# Substitutions in an antibody Fv against a bacterial cation transporter

The target is a bacterial cation transporter, possibly a single domain of it: MVFYRIKHHVPGRIKIEVPFIKGLSISALKELPPIPMPAGIKDVRPNPLTGSVVITYNHKDIDIVKYLEDIAFHLTTQNLMGTAGKIG

The starting Fv, with its heavy (H:) and light (L:) chains each numbered sequentially, is: VH: QVQLQQPGAELVKPGASVKMSCKASGYSFLFRPITWVKQRPGQGLEWIGDILPLFGITNYNEKFKSKATLTVDTSSSTAYMQLRSLTSEDSAVYYCARPRLIFADPNDEGDYWGQGTSVTVSS VL: DIVLTQSPVSLAVSLGQRATISCRASESVYRSGINYMYWYQQKPGQAPKLLIYRASDLESGIPARFSGSGSRTDFTLTIHPVEADDVATYYCQQVYRGPRTFGGGTKLEIK

Computed backbone of the complex, before any changes:
């Protein structure tokens, strides 16, 4: 389970490290498969230079840690991204 | 238009190996997995495994892990499956597919299959 | 491995009537609002064709007389009204966990 690591988290804003995206071009980022965006997610900003993603969200509407776990599950079951190991 | 091209037939001898191709076109090859499926004559579908071309990441059905090897050549947008130590149990049609993404908009997405490669193992 | 058991193994249905095909999973294939279940149609000599994804969502280009229902472990494919073009074998597949297993298939014939 090495798909992402939480780098910084306050209510409403979480920064994660996603090694899979590091070094991708902007055009390659646009080709990545879509992820679910429930109403509590306000914005998702990847930075391929650093391999980081910043997510802003409504902390009263969504459990952001559970959301990230669900995304990792979805991506693993479809074999869609990166060096994340198997997620059970 | 998304297409997956497979050779139609392979006739091989017991004990040999065969490597079959699945040439993809019409979409971004690197970011979508290729799935391989076996179907023996008159039988159901068996999932063999898949491979994500971007990093060559594979998942195998344990039943096929000692039989099949999945690879890609990204420069030619081609996926390969090699079957080794062939027996009559390996006589089947083998499909490659690019499965539908669960999250994708129905208007922008599809499920695509090759026409299958018929492998016949006979002495 | 998640085992998918389809029933019946075969059925014959008169034109214009309803066909109902069951798929039962040995474990739940549900997580956070999504059932990781597909339904396929396969005609002799052809590759499988996706009908339904997420247990109940109709794939683009598939006629509305195909529908899917159920959740977690119990799933149903319904064809109503049945037409001659529907003679085929139908498979469920779970994509919740590897190996991504198929059901054993259900053969539909016209009575």
């Amino acid at each position: 389970m090495v798909f992402y690591r939480i780098k910084h988290h306050v209510p409403g804003r979480i920064k994660i490290e996603v090694p899979f995206i590091k070094g991708l071009s902007i055009s390659a980022l646009k080709e990545l498969p879509p992820i679910p965006m429930p109403a509590g997610i306000k914005d998702v900003r990847p930075n391929p230079l650093t391999g980081s993603v910043v997510i802003t969200y409504n902390h009263k509407d969504i459990d952001i840690v559970k959301y990230l776990e669900d995304i990792a599950f979805h991506l693993t079951t479809q074999n869609l991204m990166g060096t994340a190991g198997k997620i059970g | 238009q998304v297409q997956l091209q497979q050779p139609g037939a392979e006739l091989v001898k017991p004990g040999a190996s065969v490597k079959m191709s699945c040439k993809a076109s019409g979409y971004s090859f690197l970011f979508r997995p290729i799935t391989w499926v076996k179907q023996r004559p008159g039988q159901g579908l068996e999932w063999i495994g898949d491979i994500l071309p971007l990093f060559g990441i594979t998942n195998y059905n344990e039943k096929f892990k000692s039989k099949a090897t999945l690879t890609v050549d990204t420069s030619s947008s081609t996926a390969y499956m090699q079957l080794r130590s062939l027996t009559s149990e390996d006589s089947a049609v083998y499909y490659c597919a690019r499965p539908r993404l669960i999250f994708a908009d129905p208007n922008d997405e599809g499920d695509y299959w090759g026409q299958g490669t018929s492998v016949t193992v006979s002495s | 491995d998640i085992v998918l058991t389809q029933s019946p193994v075969s059925l014959a249905v008169s034109l214009g009537q309803r066909a109902t095909i069951s798929c039962r999973a040995s474990e739940s294939v549900y997580r956070s609002g999504i059932n990781y279940m597909y339904w396929y149609q396969q005609k002799p000599g052809q590759a499988p064709k996706l009908l339904i994804y997420r247990a109940s969502d109709l794939e683009s280009g598939i006629p509305a007389r195909f529908s899917g229902s159920g959740s977690r472990t119990d799933f149903t494919l319904t064809i109503h009204p049945v037409e001659a073009d529907d003679v085929a074998t139908y498979y469920c597949q779970q994509v919740y966990r590897g190996p991504r297993t198929f059901g054993g298939g259900t053969k539909l014939e016209i009575k």

All complexes described here are computed models, and the binding outcomes drawn from them are predictions, not measurements.

## Trial 1: H:Phe55 to Lys, L:Val95 to Thr, L:Tyr96 to Phe

Together, these substitutions are predicted to improve binding over the starting design. In CDR-H2, H:Lys55 keeps the contact that Phe made with target Phe20 and adds a hydrogen bond to its backbone. In CDR-L3, L:Thr95 only grazes target Thr77, as Val did, and L:Phe96 still rests against target Phe73 without the hydroxyl. The new hydrogen bond may contribute, but no substitution is tested alone. This variant becomes the working design.

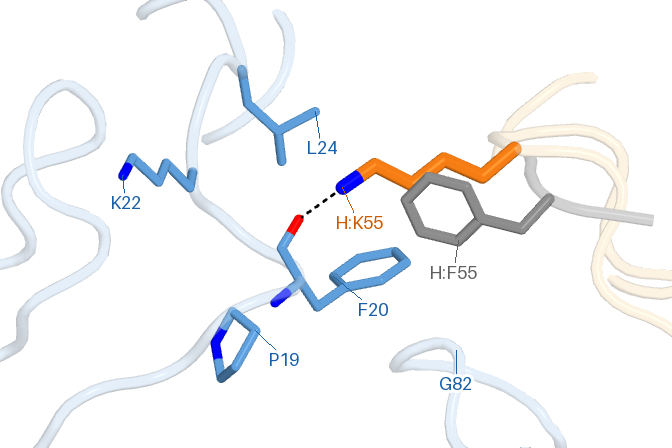
H:Phe55 to Lys near target Phe20, Lys22 and Leu24, with the old side chain in gray, the new one in orange and the target in blue. These views use one predicted model apiece and draw its polar contacts as dashes; the discussion ignores those that don't recur across predictions.

## Trial 2: H:Phe31 to Tyr, L:Ser32 to Thr, L:Tyr36 to Leu

Predicted binding is essentially unchanged. H:Tyr31, in CDR-H1, meets target Ala28, Glu31 and Leu32 just as Phe did. In CDR-L1, L:Thr32 touches target Asp70 but lacks the serine's hydrogen bonds to Lys66 and Asp70, while L:Leu36 keeps target Phe73 and adds His74. H:Pro33 loses target Asn79. Gains and losses may cancel, and the working design stands.

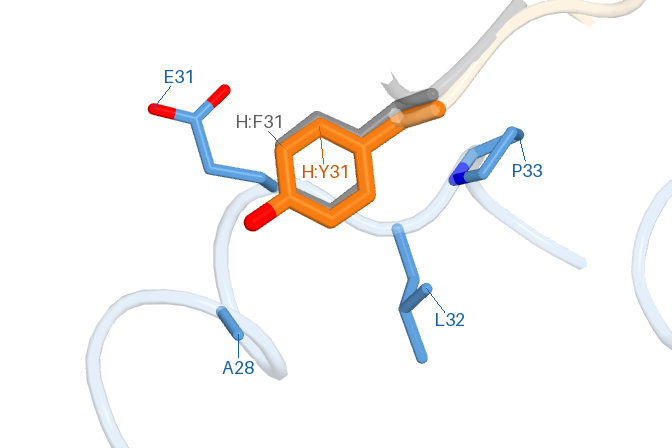
H:Phe31 to Tyr beside target Ala28, Glu31, Leu32 and Pro33.

## Trial 3: H:Leu54 to His, L:Ser32 to Thr

The modelled interface improves with this pair. This time L:Thr32 keeps both hydrogen bonds, to target Lys66 and Asp70, and also presses against Asp70, plausibly because threonine retains a hydroxyl while adding a methyl. H:His54, in CDR-H2, holds target Phe20 but gives up Leu24.

Elsewhere, H:Phe31 reaches target Phe20 and L:Tyr36 reaches Gln78, while H:Lys55 loses Phe20 and H:Leu52 loses Asn79. Both substitutions enter the working design, with their separate contributions unresolved.

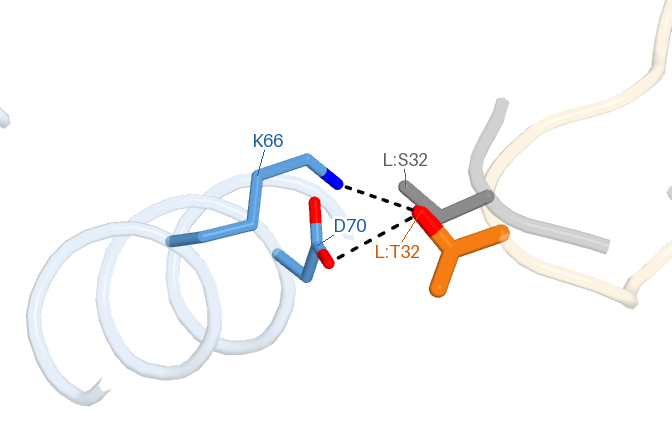
L:Ser32 to Thr beside target Lys66 and Asp70.

## Trial 4: H:Phe31 to Met, L:Thr32 to Asn

These substitutions are predicted to impair binding severely. H:Phe31 spans a largely nonpolar patch of target Phe20, Leu24, Ala28, Glu31 and Leu32, and the narrower Met misses Leu24 and Ala28. L:Asn32 hydrogen-bonds to target Asp70 but not Lys66. H:Asp50 and the H:Ile57 backbone also lose their hydrogen bonds to target Asn79, so the cost may extend beyond the substituted sites. Neither change is kept.

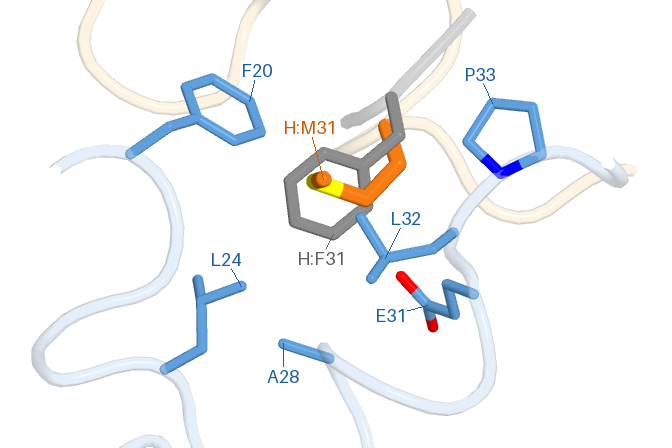
H:Phe31 to Met among target Phe20, Leu24, Ala28, Glu31 and Leu32.

## Trial 5: H:Phe31 to Tyr, H:Ile57 to Lys, L:Thr95 to Phe

This combination is expected to hurt greatly, and it is discarded. The variant cannot be placed reliably on the target, so its contacts are unknown. In the working design, H:Ile57 of CDR-H2 lies against target Gly82, and L:Thr95 now hydrogen-bonds to Gln78, including through the backbone. Phe lacks the threonine hydroxyl, Lys brings in a charge, and Tyr adds polarity at the Phe20 patch. Any of these could be responsible.

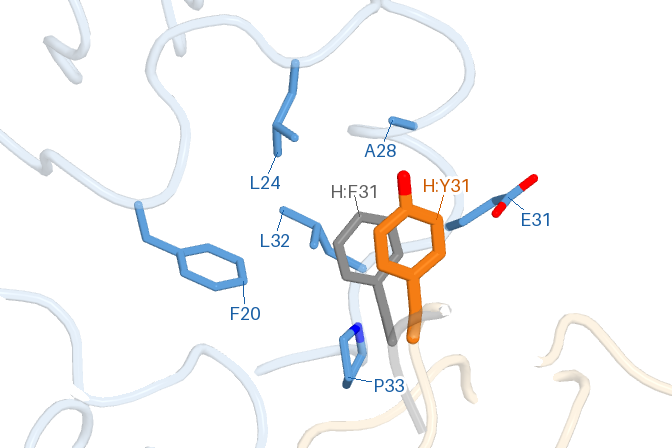
H:Phe31 to Tyr, laid onto the working design's pose, near target Phe20, Leu24, Ala28 and Leu32.

## Trial 6: H:Phe31 to Trp, H:Asp50 to Thr

The modelled interface deteriorates sharply. H:Trp31 covers most of the phenylalanine's patch but misses target Ala28. H:Thr50, in CDR-H2, preserves the aspartate's contact and hydrogen bond with target Asn79. However, the binder shifts, separating H:Ile102 from target His74 and L:Tyr36 from Gln78, and breaking the H:Ile57 backbone bond to Asn79. The larger ring may force this movement, although H:Thr50 could also play a part. The working design is unchanged.

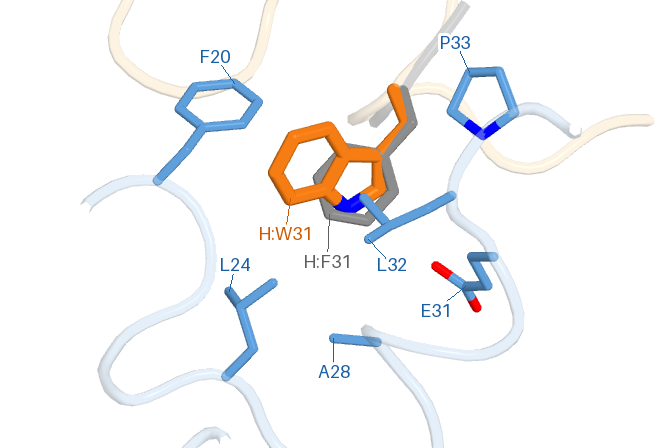
H:Phe31 to Trp among target Phe20, Leu24, Ala28, Glu31 and Leu32.

## Trial 7: H:Phe31 to Val, H:Ile57 to His

A large loss of binding is predicted, and the pair is dropped. H:Val31 touches only target Glu31 and Leu32, probably being too short to cover the rest of the patch. H:His57 stays against target Gly82 and hydrogen-bonds to its backbone, but the bond to Asn79 disappears. L:Tyr36 also loses its hydrogen bond to target His74, and L:Thr95 its backbone bond to Gln78.

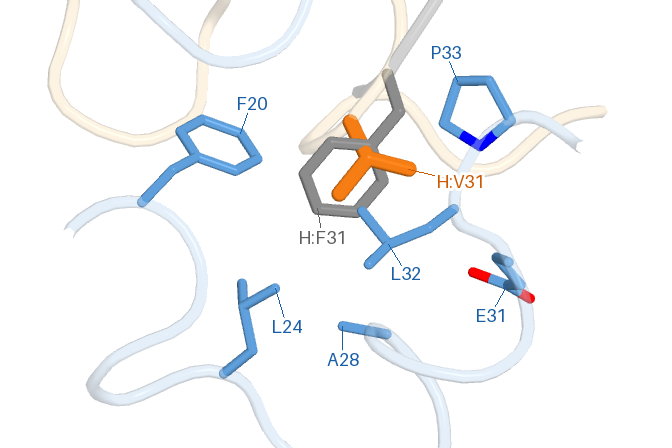
H:Phe31 to Val, shown with target Phe20, Leu24, Ala28, Glu31 and Leu32.

## Trial 8: H:His54 to Leu, H:Phe103 to Trp

The two changes are expected to hurt binding. In CDR-H3, H:Trp103 keeps the phenylalanine's contacts with target Pro36 and His74, adds Leu75, Gln78 and Leu80, and hydrogen-bonds to the Pro34 backbone. The restored H:Leu54 regains target Leu24. These local gains do not explain the result, which may instead reflect H:Phe31 losing target Phe20, H:Ile102 losing His74 and L:Tyr36 losing Gln78. Neither substitution is adopted.

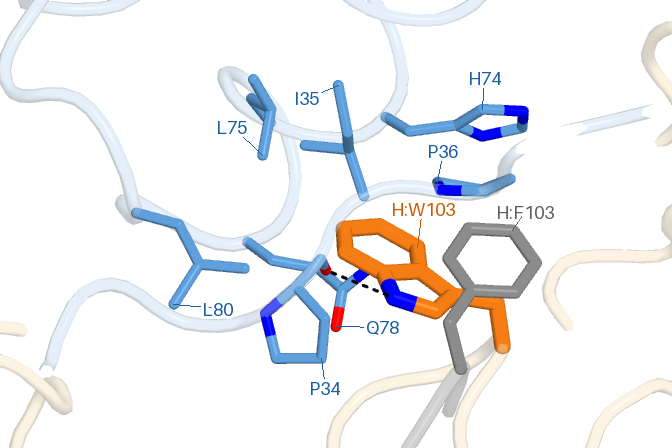
H:Phe103 to Trp near target Pro34, Pro36, His74, Leu75, Gln78 and Leu80.

## Trial 9: H:Leu52 to Ile, H:Phe103 to Gly

Predicted binding falls steeply. H:Ile52, in CDR-H2, adds target Asn79 and Leu80 to the leucine's contacts with Phe20 and Met81. H:Gly103, having no side chain, makes no lasting contact where Phe met target Pro36 and His74. Removing the ring and loosening the loop is a plausible cause, though it is not isolated. The H:Ile57 bond to target Asn79 and the L:Thr32 bond to Lys66 also break. The variant is set aside.

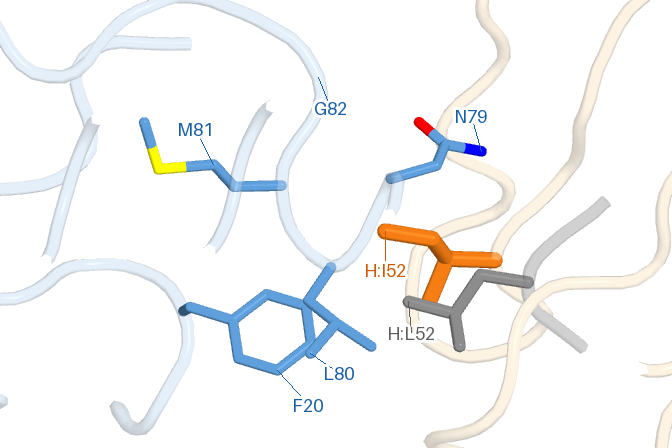
H:Leu52 to Ile near target Phe20, Asn79, Leu80 and Met81.

## Trial 10: H:His54 to Val, H:Phe103 to Asp

This pair is predicted to impair binding and is not retained. H:Val54 still touches target Phe20. H:Asp103 keeps target Pro36 and His74 and gains a hydrogen bond to His74, but a carboxylate is costly to bury and may suit the proline surface less well than a phenyl ring. On the light chain, L:Thr32 loses its bond to target Lys66, and both L:Tyr36 and the L:Thr95 backbone disengage from Gln78.

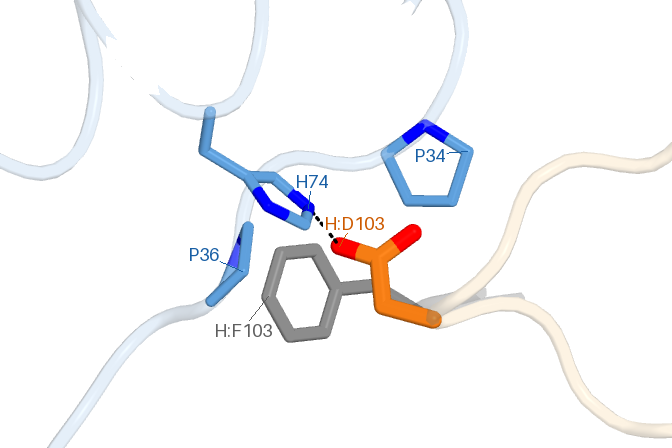
H:Phe103 to Asp beside target Pro34, Pro36 and His74.

## Trial 11: H:Leu52 to Ile, H:Ile102 to Trp

With these substitutions the modelled interface deteriorates. H:Ile52 keeps target Phe20 and exchanges Met81 for Leu80. H:Trp102, in CDR-H3, retains target His74 and extends to Gln78, which loses its contact with L:Tyr36 and its bond to the L:Thr95 backbone. The indole may compete for that space, although the same losses occur in trial 10 without it. The H:Ile57 bond to target Asn79 goes too. The working design stands.

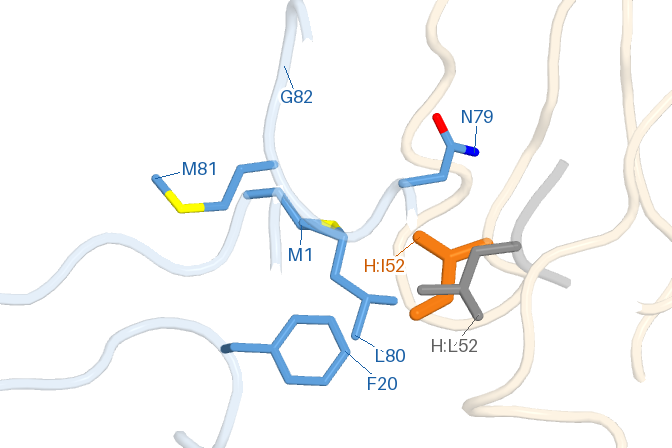
H:Leu52 to Ile, shown with target Phe20, Asn79, Leu80 and Met81.

## Trial 12: H:Pro33 to His, H:Ile57 to Leu

Weaker binding is predicted, so both changes are left out. In CDR-H1, H:Pro33 sits against target Asn79 and Leu80; His keeps Asn79 and hydrogen-bonds to the Gln78 backbone but loses Leu80, as does H:Leu101. H:Leu57 touches target Gly82 without the backbone bond to Asn79, and the light chain again loses contacts with Gln78. One new polar contact apparently cannot offset the poorer fit along this stretch.

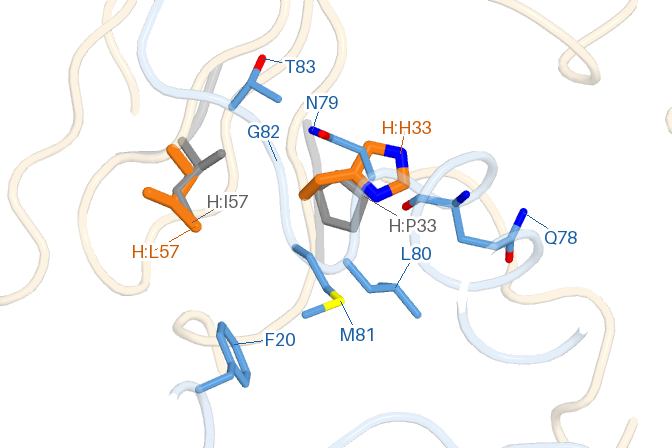
H:Pro33 to His and H:Ile57 to Leu near target Gln78, Asn79, Leu80 and Gly82.

## Trial 13: H:Phe31 to Tyr, L:Thr95 to Ser

These changes are expected to hurt substantially and are not kept. H:Tyr31 contacts target Ala28, Glu31 and Leu32 but not Phe20 or Leu24. L:Ser95 retains a hydroxyl, yet loses the threonine's bonds to target Gln78 and only brushes Thr77. H:Asp50 and H:Ile57 lose their bonds to target Asn79. Because H:Tyr31 is part of a neutral combination in trial 2, its effect may depend on context, or L:Ser95 may account for much of the loss.

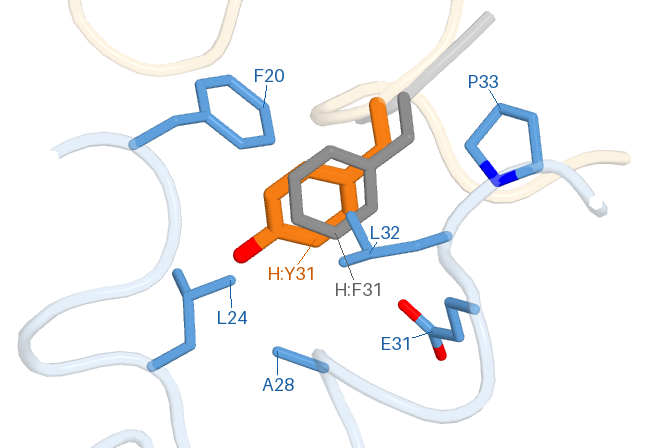
H:Phe31 to Tyr, shown with target Phe20, Leu24, Ala28, Glu31 and Leu32.

## Trial 14: H:Leu30 to Ser, H:Ile102 to Phe

This pair is expected to help binding, and it joins the working design. Neither Leu nor Ser at H:30, in CDR-H1, makes a persistent target contact. H:Phe102 lies against target His74, as Ile did, and its flat ring may suit the imidazole better without reaching Gln78 as Trp does. H:Leu52 gains target Asn79 and H:Ile57 gains Phe20. The contacts do not show which substitution matters more.

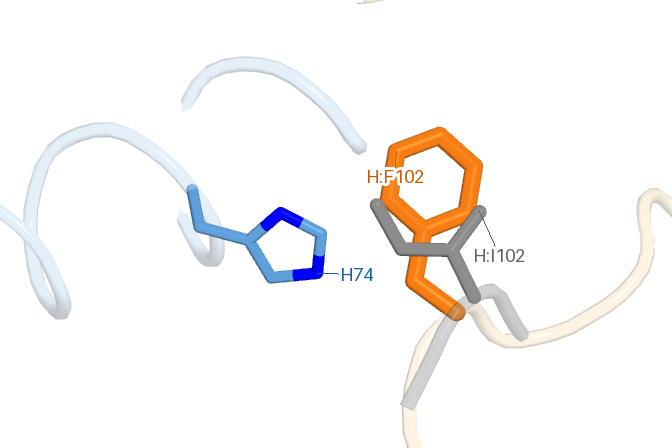
H:Ile102 to Phe beside target His74.

## Trial 15: L:Arg31 to Asp, L:Thr95 to Asp

The two aspartates are predicted to impair binding severely, and no dependable model of the complex emerges. In CDR-L1, L:Arg31 forms a salt bridge with target Asp70 and rests on Phe73, despite lying near the positive Lys66. Asp would put a negative charge near target Glu69 and Asp70, so repulsion is a reasonable inference. L:Asp95 may separately disturb the bonds to target Gln78. Neither is adopted.

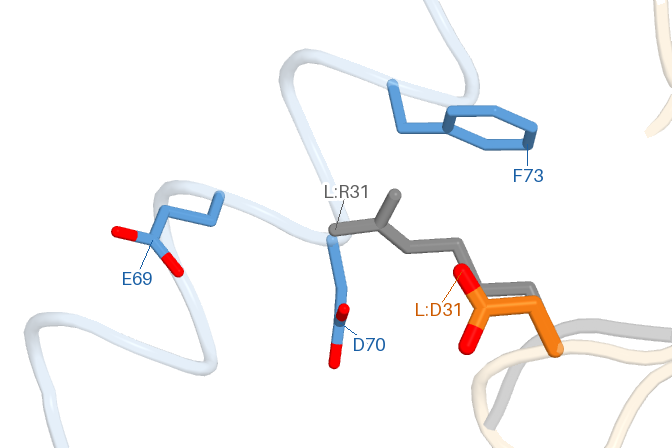
L:Arg31 to Asp, laid onto the working design's pose, near target Glu69, Asp70 and Phe73.

## The final design

The best design overall is that of trial 14: VH: QVQLQQPGAELVKPGASVKMSCKASGYSFSFRPITWVKQRPGQGLEWIGDILPHKGITNYNEKFKSKATLTVDTSSSTAYMQLRSLTSEDSAVYYCARPRLFFADPNDEGDYWGQGTSVTVSS VL: DIVLTQSPVSLAVSLGQRATISCRASESVYRTGINYMYWYQQKPGQAPKLLIYRASDLESGIPARFSGSGSRTDFTLTIHPVEADDVATYYCQQTFRGPRTFGGGTKLEIK

It carries H:Ser30, H:His54, H:Lys55, H:Phe102, L:Thr32, L:Thr95 and L:Phe96. Its interface is modelled with confidence, and it is predicted to bind far better than the starting design.

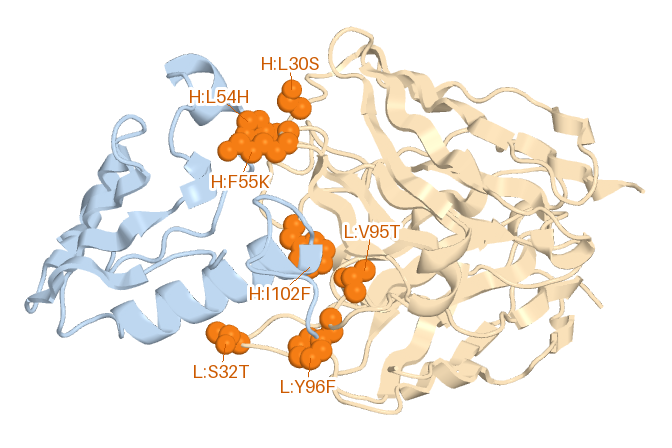
The whole final complex, with the target in pale blue, the binder in pale orange and the side chains that differ from the start as orange spheres.

## What the predictions favor against this target

All substitutions are tested in combination, so preferences at single positions are inferences.

On the heavy chain, the predictions favor Phe at H:31, covering target Phe20, Leu24, Ala28, Glu31 and Leu32, with H:His54 alongside Phe20. They also favor phenyl rings at H:102, against target His74, and at H:103, against His74 and Pro34 through Pro36. Target Asn79 and Leu80 are best served by the nonpolar H:Pro33, H:Leu52 and H:Leu101, with hydrogen bonds to Asn79 from H:Asp50 and the H:Ile57 backbone.

On the light chain, target Asp70 favors the positive L:Arg31 and the small hydroxyl-bearing L:Thr32, which also bonds to Lys66. The aromatic L:Tyr36 and L:Phe96 cover target Phe73. Target Gln78 takes hydrogen bonds from L:Thr95 and L:Tyr38, and the Thr77 backbone takes one from L:Arg100.

The models argue against shrinking or enlarging H:Phe31, removing the ring at H:103, replacing H:Ile57 or L:Thr95, and placing an acid at L:31. Every variant with Trp at H:31, H:102 or H:103 is predicted to bind less well. Extra local contacts appear to be a poor trade when the hydrogen bonds to target Gln78 or Asn79 are lost.